User: An exposed phenylalanine sits on a strand of my target, the bacterial molybdopterin synthase sulfur carrier subunit.

The target sequence is: MTMIRVRLFAALRELAGASEVEAEGKSAGDVIDVLSSRYGERFTQIAAVGSVVVNGERASRSTPVAPGDEVALLPPVSGGSPMRNSRG

The starting design, a 93-residue minibinder, is: NNIPMFTKRTLKILDKMAKGEKLSKSEEKYINEIIEAEKDADELEDLFKLIIKKIQEGKIKLAIRYAKILYEKLKDKENKALAKFLIKILEAQ

Predicted complex (target, then binder):
């Protein structure tokens, strides 16, 4: 039983409809994959380019996690996309 | 680049909380309003609220870790100075 607490920020929070969720996994990457499957393609895209934090320390997908750990998923630096709608 | 309520007033209240000092009723209301705000917060605002929650829970080491992340993400010199001050008061425990 490896339920991990996950803090979701900004767009990830909006897509999930909650700022705090749980996911099974033995690494941060496992947790991200579970949440990506749960919340869909847009969540997956944003989480893939965002930052992962475990117990307040910067981490990577390979970082192991255990029950009681806290994973935080931060999208990339906020701010409007540099996308220009020159034809829109 | 902007975090509503990221001010010296707020940091003084967080200092009291970190030291275990009792807040006045107006200070408690002020902090709770920051945490309970459910408007469209961005990443930096969400992170600041998480730091406040960890301080309330007495998890000062975790609060410091999140505050260092906030410091790294802030670009404005005044906000970076405030984040550095926050880290220092938490480390003083």
């Amino acid at each position: 039983m490896t339920m991990i607490r996950v803090r979701l920020f900004a767009a990830l929070r909006e897509l999930a409809g909650a700022s705090e969720v749980e996911a099974e996994g033995k690494s941060a990457g496992d947790v991200i994959d579970v949440l990506s499957s749960r919340y869909g393609e847009r969540f997956t895209q944003i989480a893939a380019v965002g930052s992962v934090v475990v117990n307040g320390e910067r981490a990577s997908r390979s970082t192991p996690v255990a029950p009681g750990d806290e994973v935080a998923l931060l999208p990339p630096v906020s701010g409007g996309s540099p996308m220009r709608n020159s034809r829109g | 680049n902007n975090i509503p309520m990221f001010t010296k007033r707020t940091l003084k209240i967080l200092d009291k909380m970190a030291k275990g000092e009792k807040l006045s009723k107006s200070e408690e209301k002020y902090i709770n309003e920051i945490i309970e705000a459910e408007k469209d917060a961005d990443e930096l605002e969400d992170l600041f609220k998480l730091i406040i929650k960890k301080i309330q829970e007495g998890k000062i080491k975790l609060a410091i870790r999140y505050a260092k992340i906030l410091y790294e993400k802030l670009k404005d010199k005044e906000n970076k100075a405030l984040a550095k001050f926050l880290i220092k008061i938490l480390e003083a425990q």

How do they meet?

Reply: Binder helix 3 covers that residue, target Phe9, and the preceding loop reaches target Arg13. Helix 4 lies across the target's Val53 to Arg58 stretch. All structures and binding effects here are computed, not measured.

User: The first round is L82M, in helix 5, where Leu82 has no lasting target contact. Which way does binding move?

Reply: Neither way appreciably, by prediction, so the starting design stays. Methionine makes no lasting contact either, which probably explains it.

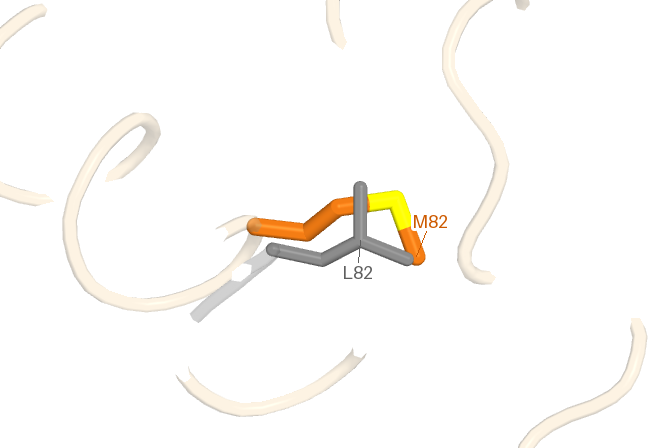
L82M, with the old side chain gray and the new orange; target residues, blue in close-ups, are too distant to appear. Dashes in these pictures mark polar contacts in a single prediction; the description keeps to bonds found in a majority of the models.

User: Helix 3's Glu43 grazes target Phe9, Ala10 and Leu74 through Ser78. Would E43L bind better or worse?

Reply: Far worse, in the prediction, and it is dropped. The variant cannot be placed reliably on the target, so no contacts explain the loss.

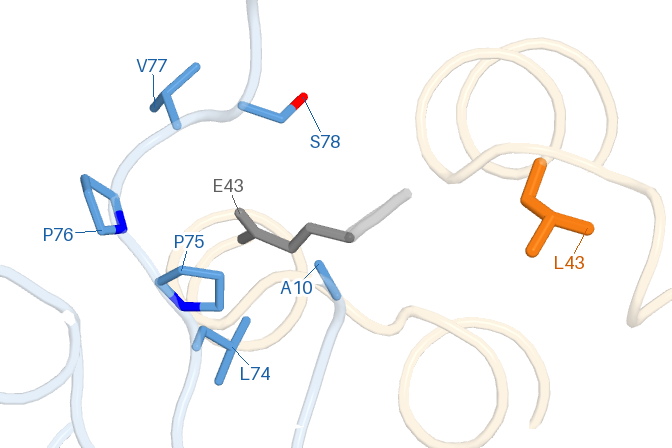
E43L laid onto the earlier pose, with target Ala10 and Leu74 through Ser78.

User: In helix 4, Tyr66 rests on target Gly56 and hydrogen-bonds to Glu70. Does Y66F favour binding or disfavour it?

Reply: It disfavours predicted binding, so tyrosine stays. Phenylalanine contacts target Val53, Gly56 and Glu70, but lacks the hydroxyl, whose hydrogen bond probably matters. Binder Ala41 also trades its backbone bond to target Arg13 for contact with Ala10 and Glu14.

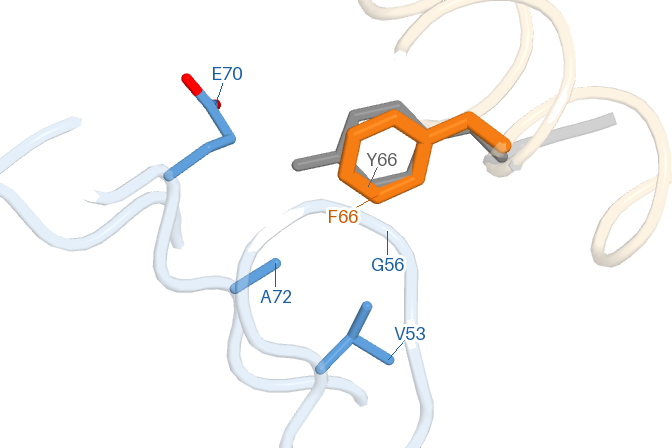
Y66F beside target Val53, Gly56, Glu70 and Ala72.

User: Leu62, also in helix 4, leans on target Asn55. True or false: L62Q strengthens binding.

Reply: False; modelled binding weakens, and leucine remains. Glutamine still meets target Asn55, suggesting that a nonpolar surface serves better here, even against a polar neighbour.

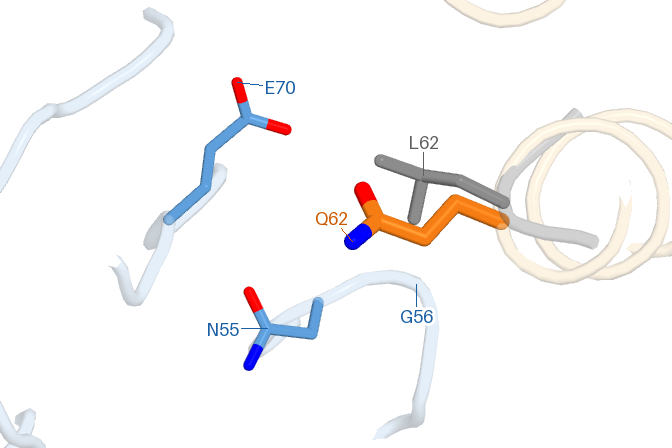
L62Q beside target Asn55, Gly56 and Glu70.

User: Ala37, in the loop before helix 3, has no persistent target contact. How would you characterise A37E?

Reply: Strongly favourable: predicted binding improves greatly, making this the best design so far. Glu37 hydrogen-bonds to target Ser19. The backbone of binder Lys39 also gains a bond to target Arg13, and binder Glu43 settles against target Phe9. Glutamate's reach and ability to accept hydrogen bonds plausibly anchor the loop.

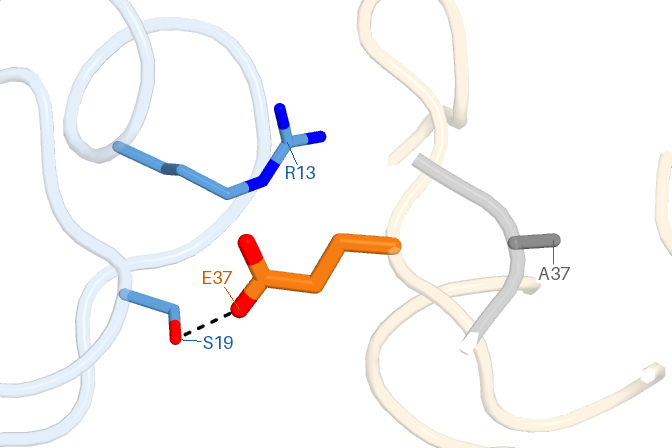
A37E with target Arg13 and Ser19, the old binder laid onto the new pose.

User: With Glu37 carried forward, the next replacement is K73L. Lys73, in helix 4, lies against target Leu74. In which direction does binding change, if any?

Reply: Upward: computed binding improves, and A37E/K73L becomes the best design so far. Leu73 contacts target Val77 instead. This hydrophobic stretch probably suits leucine better than a charged side chain.

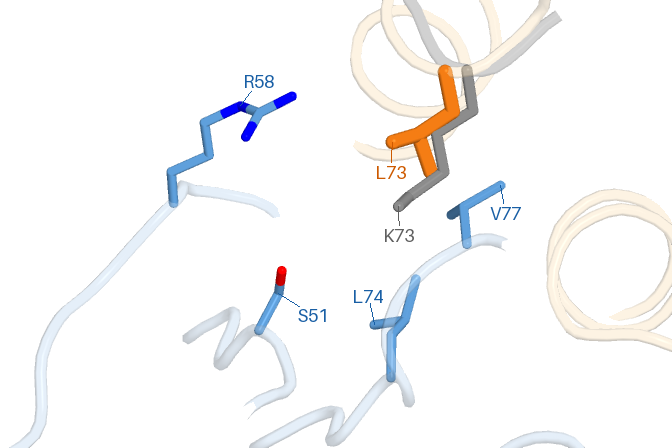
K73L among target Ser51, Arg58, Leu74 and Val77.

User: Helix 3's Asp46 touches target Phe9, hydrogen-bonds to Ala10's backbone and forms a salt bridge with Arg13. Is D46Q better or worse than the best design so far?

Reply: Far worse, by prediction, so aspartate stays. Glutamine keeps the same partners but cannot form the salt bridge, and binder Ala41 loses its backbone bond to target Arg13. The negative charge seems to hold that arginine in place.

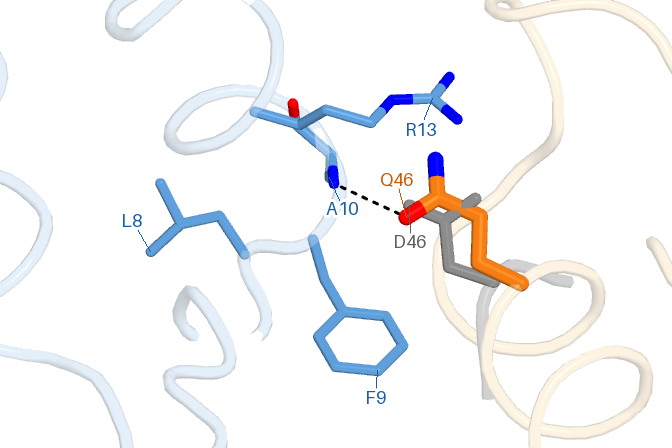
D46Q with target Leu8, Phe9, Ala10 and Arg13.

User: Back at binder Leu62, against target Asn55, does L62N help or hinder binding?

Reply: It is predicted to hinder it and is set aside. Asparagine only brushes target Asn55, so the small polar group probably supplies too little packing.

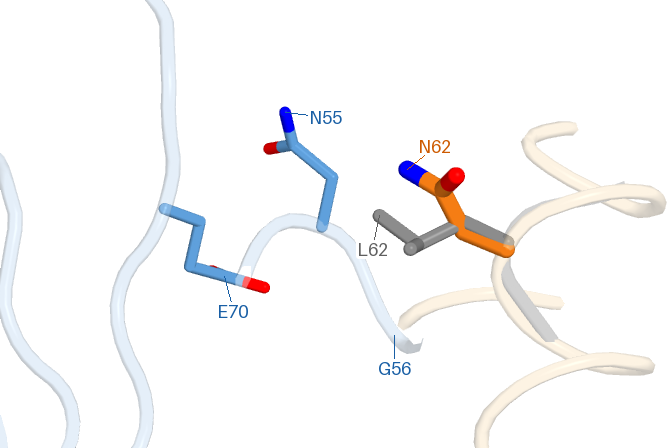
L62N near target Asn55, Gly56 and Glu70.

User: Tyr30, in helix 2, makes no stable target contact. True or false: Y30R strengthens binding.

Reply: False; expected binding gets weaker, and tyrosine is kept. Arginine finds no steady partner either, while binder Glu37 loses target Ser19, and binder Glu38 and Lys39 lose their backbone bonds to target Arg13. Tyrosine may support the loop indirectly.

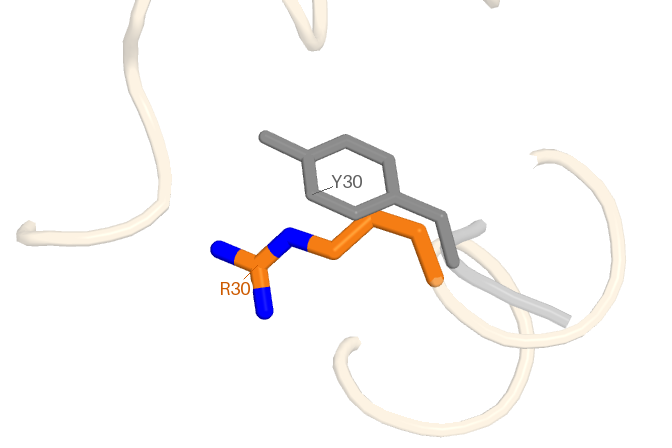
Y30R, with no target residue near enough to draw.

User: Helix 3's Leu47 sits against target Phe9. What is the effect of L47R?

Reply: Very unfavourable: predicted binding suffers badly, so leucine stays. No dependable bound arrangement emerges. Forcing a charge into a hydrophobic contact is the likely cause.

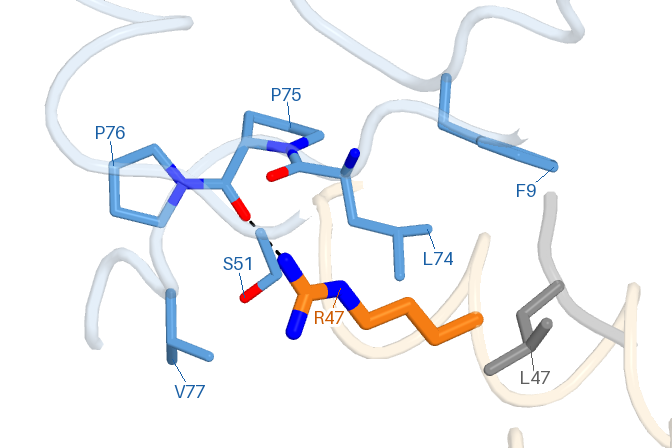
L47R with target Phe9, Ser51 and Leu74 through Val77.

User: Helix 4's Arg65 hydrogen-bonds to the backbone of target Asn55, lies along Gly56 and Glu57, and pairs with Glu57's charge. Which way does R65E take binding?

Reply: Sharply downward in the prediction, and it is discarded. The binder adopts a different pose, with Glu65 forming a salt bridge to target Arg58. Repulsion from target Glu57 and the lost backbone bond probably undo the original fit.

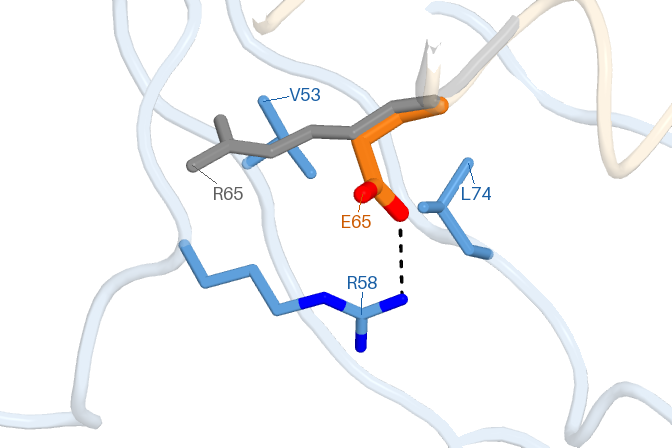
R65E with target Val53, Arg58 and Leu74, the old binder laid onto the new pose.

User: In the binder's loop, Glu38 bonds to target Arg13 through its backbone. Would E38W bind better or worse?

Reply: Worse, as modelled, so glutamate remains. Tryptophan keeps that bond and adds packing against target Arg13, but binder Glu37 and Lys39 lose their hydrogen bonds, and binder Asp40 nears the like-charged target Glu14. The bulky ring seems to disturb the loop.

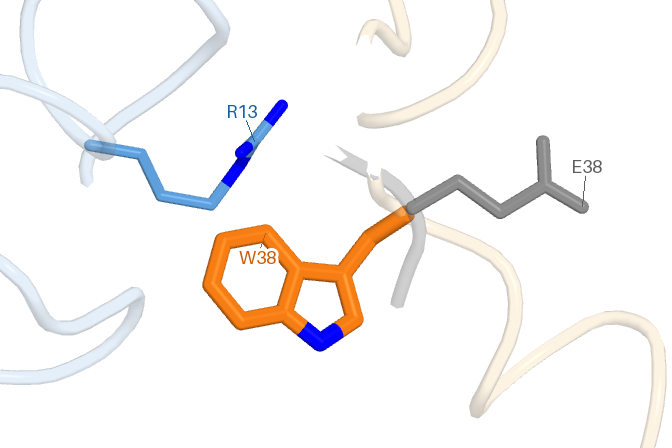
E38W beside target Arg13.

User: Helix 4's Ile69 rests on target Val53. Does I69K favour binding or disfavour it?

Reply: It strongly disfavours computed binding and is not kept. Lysine gives up the valine contact and sits near target Arg58, apparently exchanging hydrophobic packing for charge repulsion.

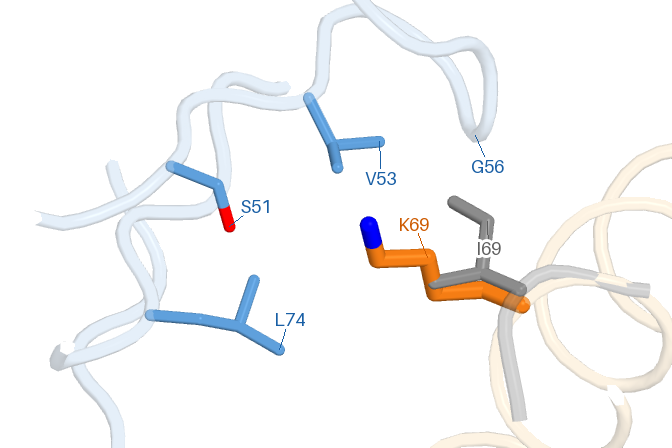
I69K among target Ser51, Val53, Gly56 and Leu74.

User: The binder's loop also holds target Arg13 through the backbone of Ala41. Is it true that A41W strengthens binding?

Reply: No; predicted binding weakens, and alanine stays. That bond survives, but binder Glu37, Glu38 and Lys39 lose theirs, and binder Asp40 again approaches target Glu14. As at position 38, bulk probably reshapes the loop.

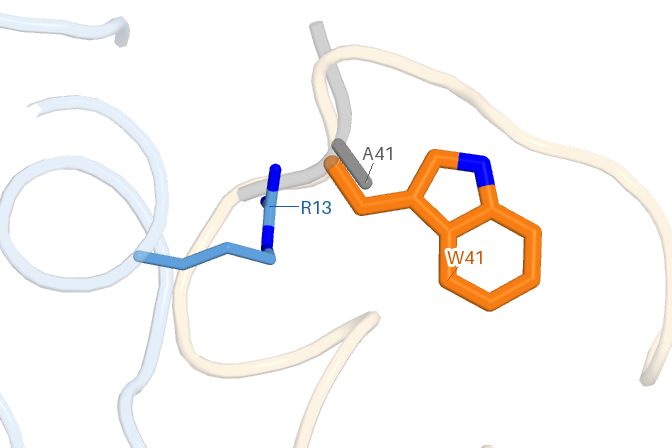
A41W beside target Arg13.

User: How would you characterise L62K, replacing the binder leucine that touches target Asn55?

Reply: Highly unfavourable for modelled binding, so leucine is retained. Lysine forms a salt bridge with target Glu70, but the binder shifts, separating its Glu37 from target Ser19 and its Leu50 from target Phe9. The new pairing apparently cannot repay those losses.

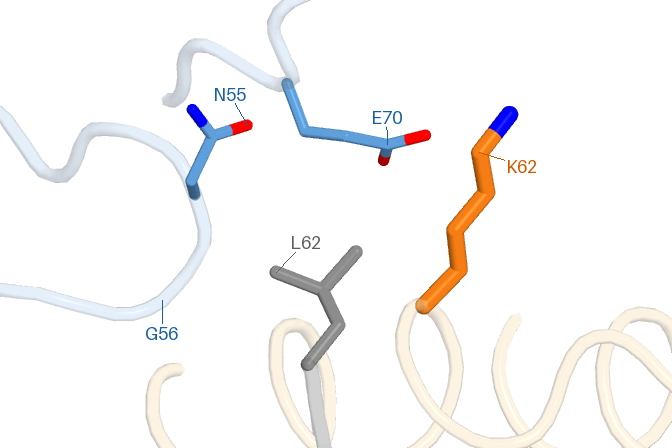
L62K with target Asn55, Gly56 and Glu70.

User: Helix 3's Lys54 forms a salt bridge with target Glu70 but lies near the target's positive Arg5 and Arg7. Does K54Y move binding up or down?

Reply: No clear change is predicted, so lysine stays. Tyrosine hydrogen-bonds to target Glu70. Binder Glu43 gains a bond to target Val77's backbone, and binder Tyr66 contacts target Val53 and Ala72. These gains and the relieved repulsion may just offset the lost salt bridge.

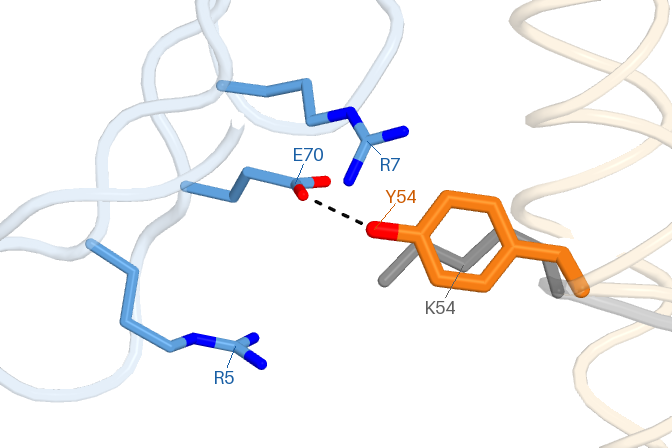
K54Y with target Arg5, Arg7 and Glu70.

User: Binder Asp46 engages target Phe9, Ala10 and Arg13. Would D46T bind better or worse?

Reply: Much worse, by prediction, and it is dropped. Threonine touches target Phe9 and Pro75 without aspartate's polar links. The binder shifts, and its loop finds other contacts while losing hydrogen bonds to target Ser19 and Arg13. The carboxylate probably helps set the pose.

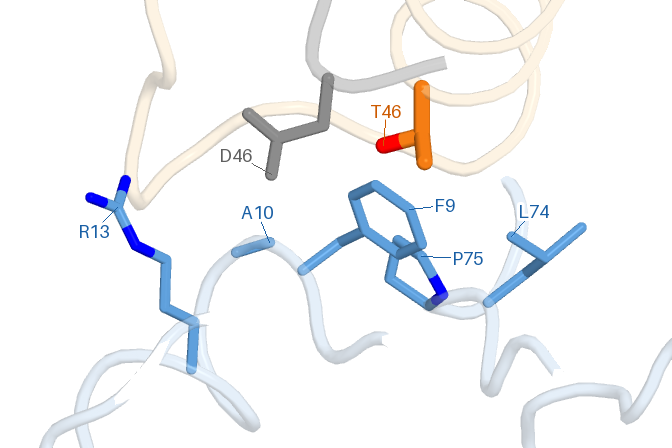
D46T with target Phe9, Ala10, Arg13 and Pro75.

User: Does D46I, replacing that same aspartate, favour or disfavour binding?

Reply: It heavily disfavours predicted binding, so aspartate remains. Isoleucine likewise meets target Phe9 and Pro75, the pose slips, and the same loop bonds disappear. Hydrophobic contact seems no substitute for the salt bridge.

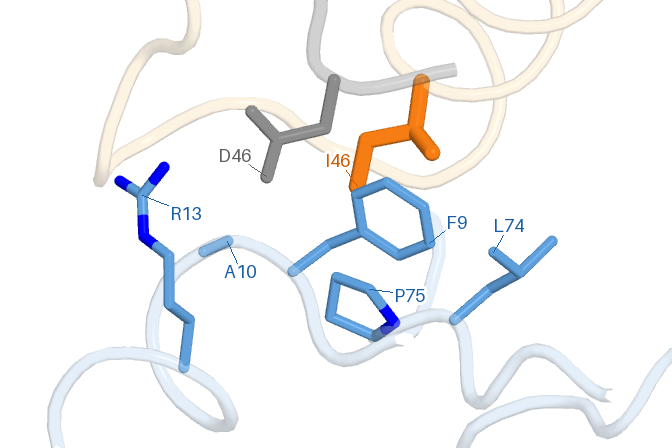
D46I with target Phe9, Ala10, Arg13 and Pro75.

User: Binder Glu43 now lies against target Phe9 and Val77. True or false: E43Y strengthens binding.

Reply: False; computed binding is far weaker, and glutamate stays. Tyrosine keeps both contacts and adds target Leu74 and Pro75, so contacts alone do not explain it. Since leucine also fares badly, glutamate's charge or flexibility may matter.

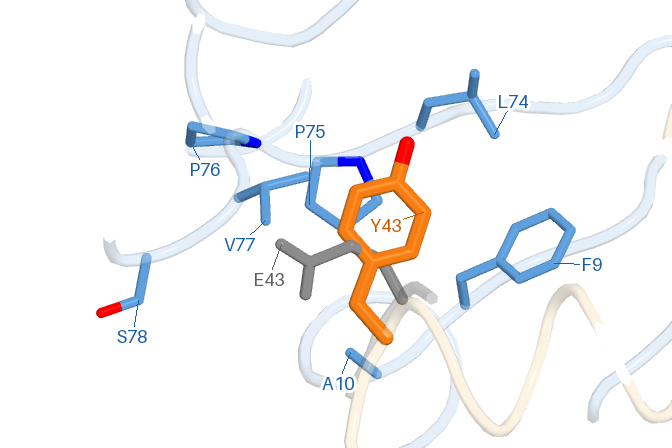
E43Y with target Phe9, Ala10 and Leu74 through Ser78.

User: Which design is best overall?

Reply: A37E/K73L, predicted to bind far better than the start.

Its sequence is: NNIPMFTKRTLKILDKMAKGEKLSKSEEKYINEIIEEEKDADELEDLFKLIIKKIQEGKIKLAIRYAKILYELLKDKENKALAKFLIKILEAQ

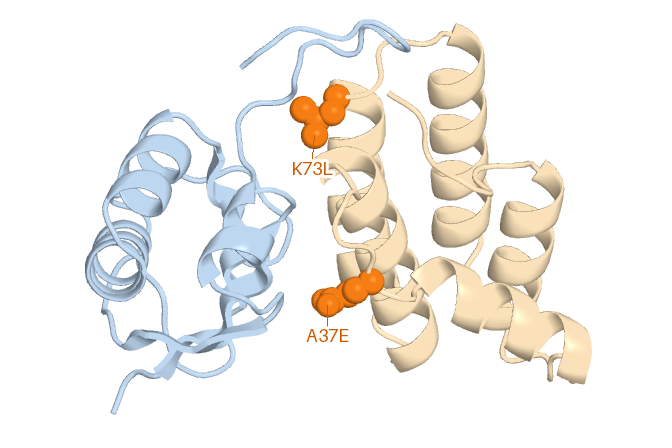
The whole complex, target pale blue and binder pale orange, with the A37E and K73L side chains as orange spheres.

User: What does this target want from a binder?

Reply: Around target Phe9, the predictions favour hydrophobic cover from binder Leu47, with Leu50 alongside though untested. They also favour the binder's acids there: Glu43, and Asp46 to pair with target Arg13. In the binder's loop, they favour Glu37 reaching target Ser19, while the backbone at positions 38, 39 and 41 holds target Arg13.

Along helix 4, they favour nonpolar Leu62, Ile69 and Leu73 against target Asn55, Val53 and Val77 respectively, positive Arg65 opposite target Glu57, and Tyr66's hydroxyl for target Glu70.

They argue against removing the binder's acids at 43 or 46, putting positive charge at 47 or 69, making 62 polar, reversing the charge at 65, and placing tryptophan at 38 or 41 or arginine at 30. A new contact tends not to improve predicted binding when it costs the loop its hydrogen bonds.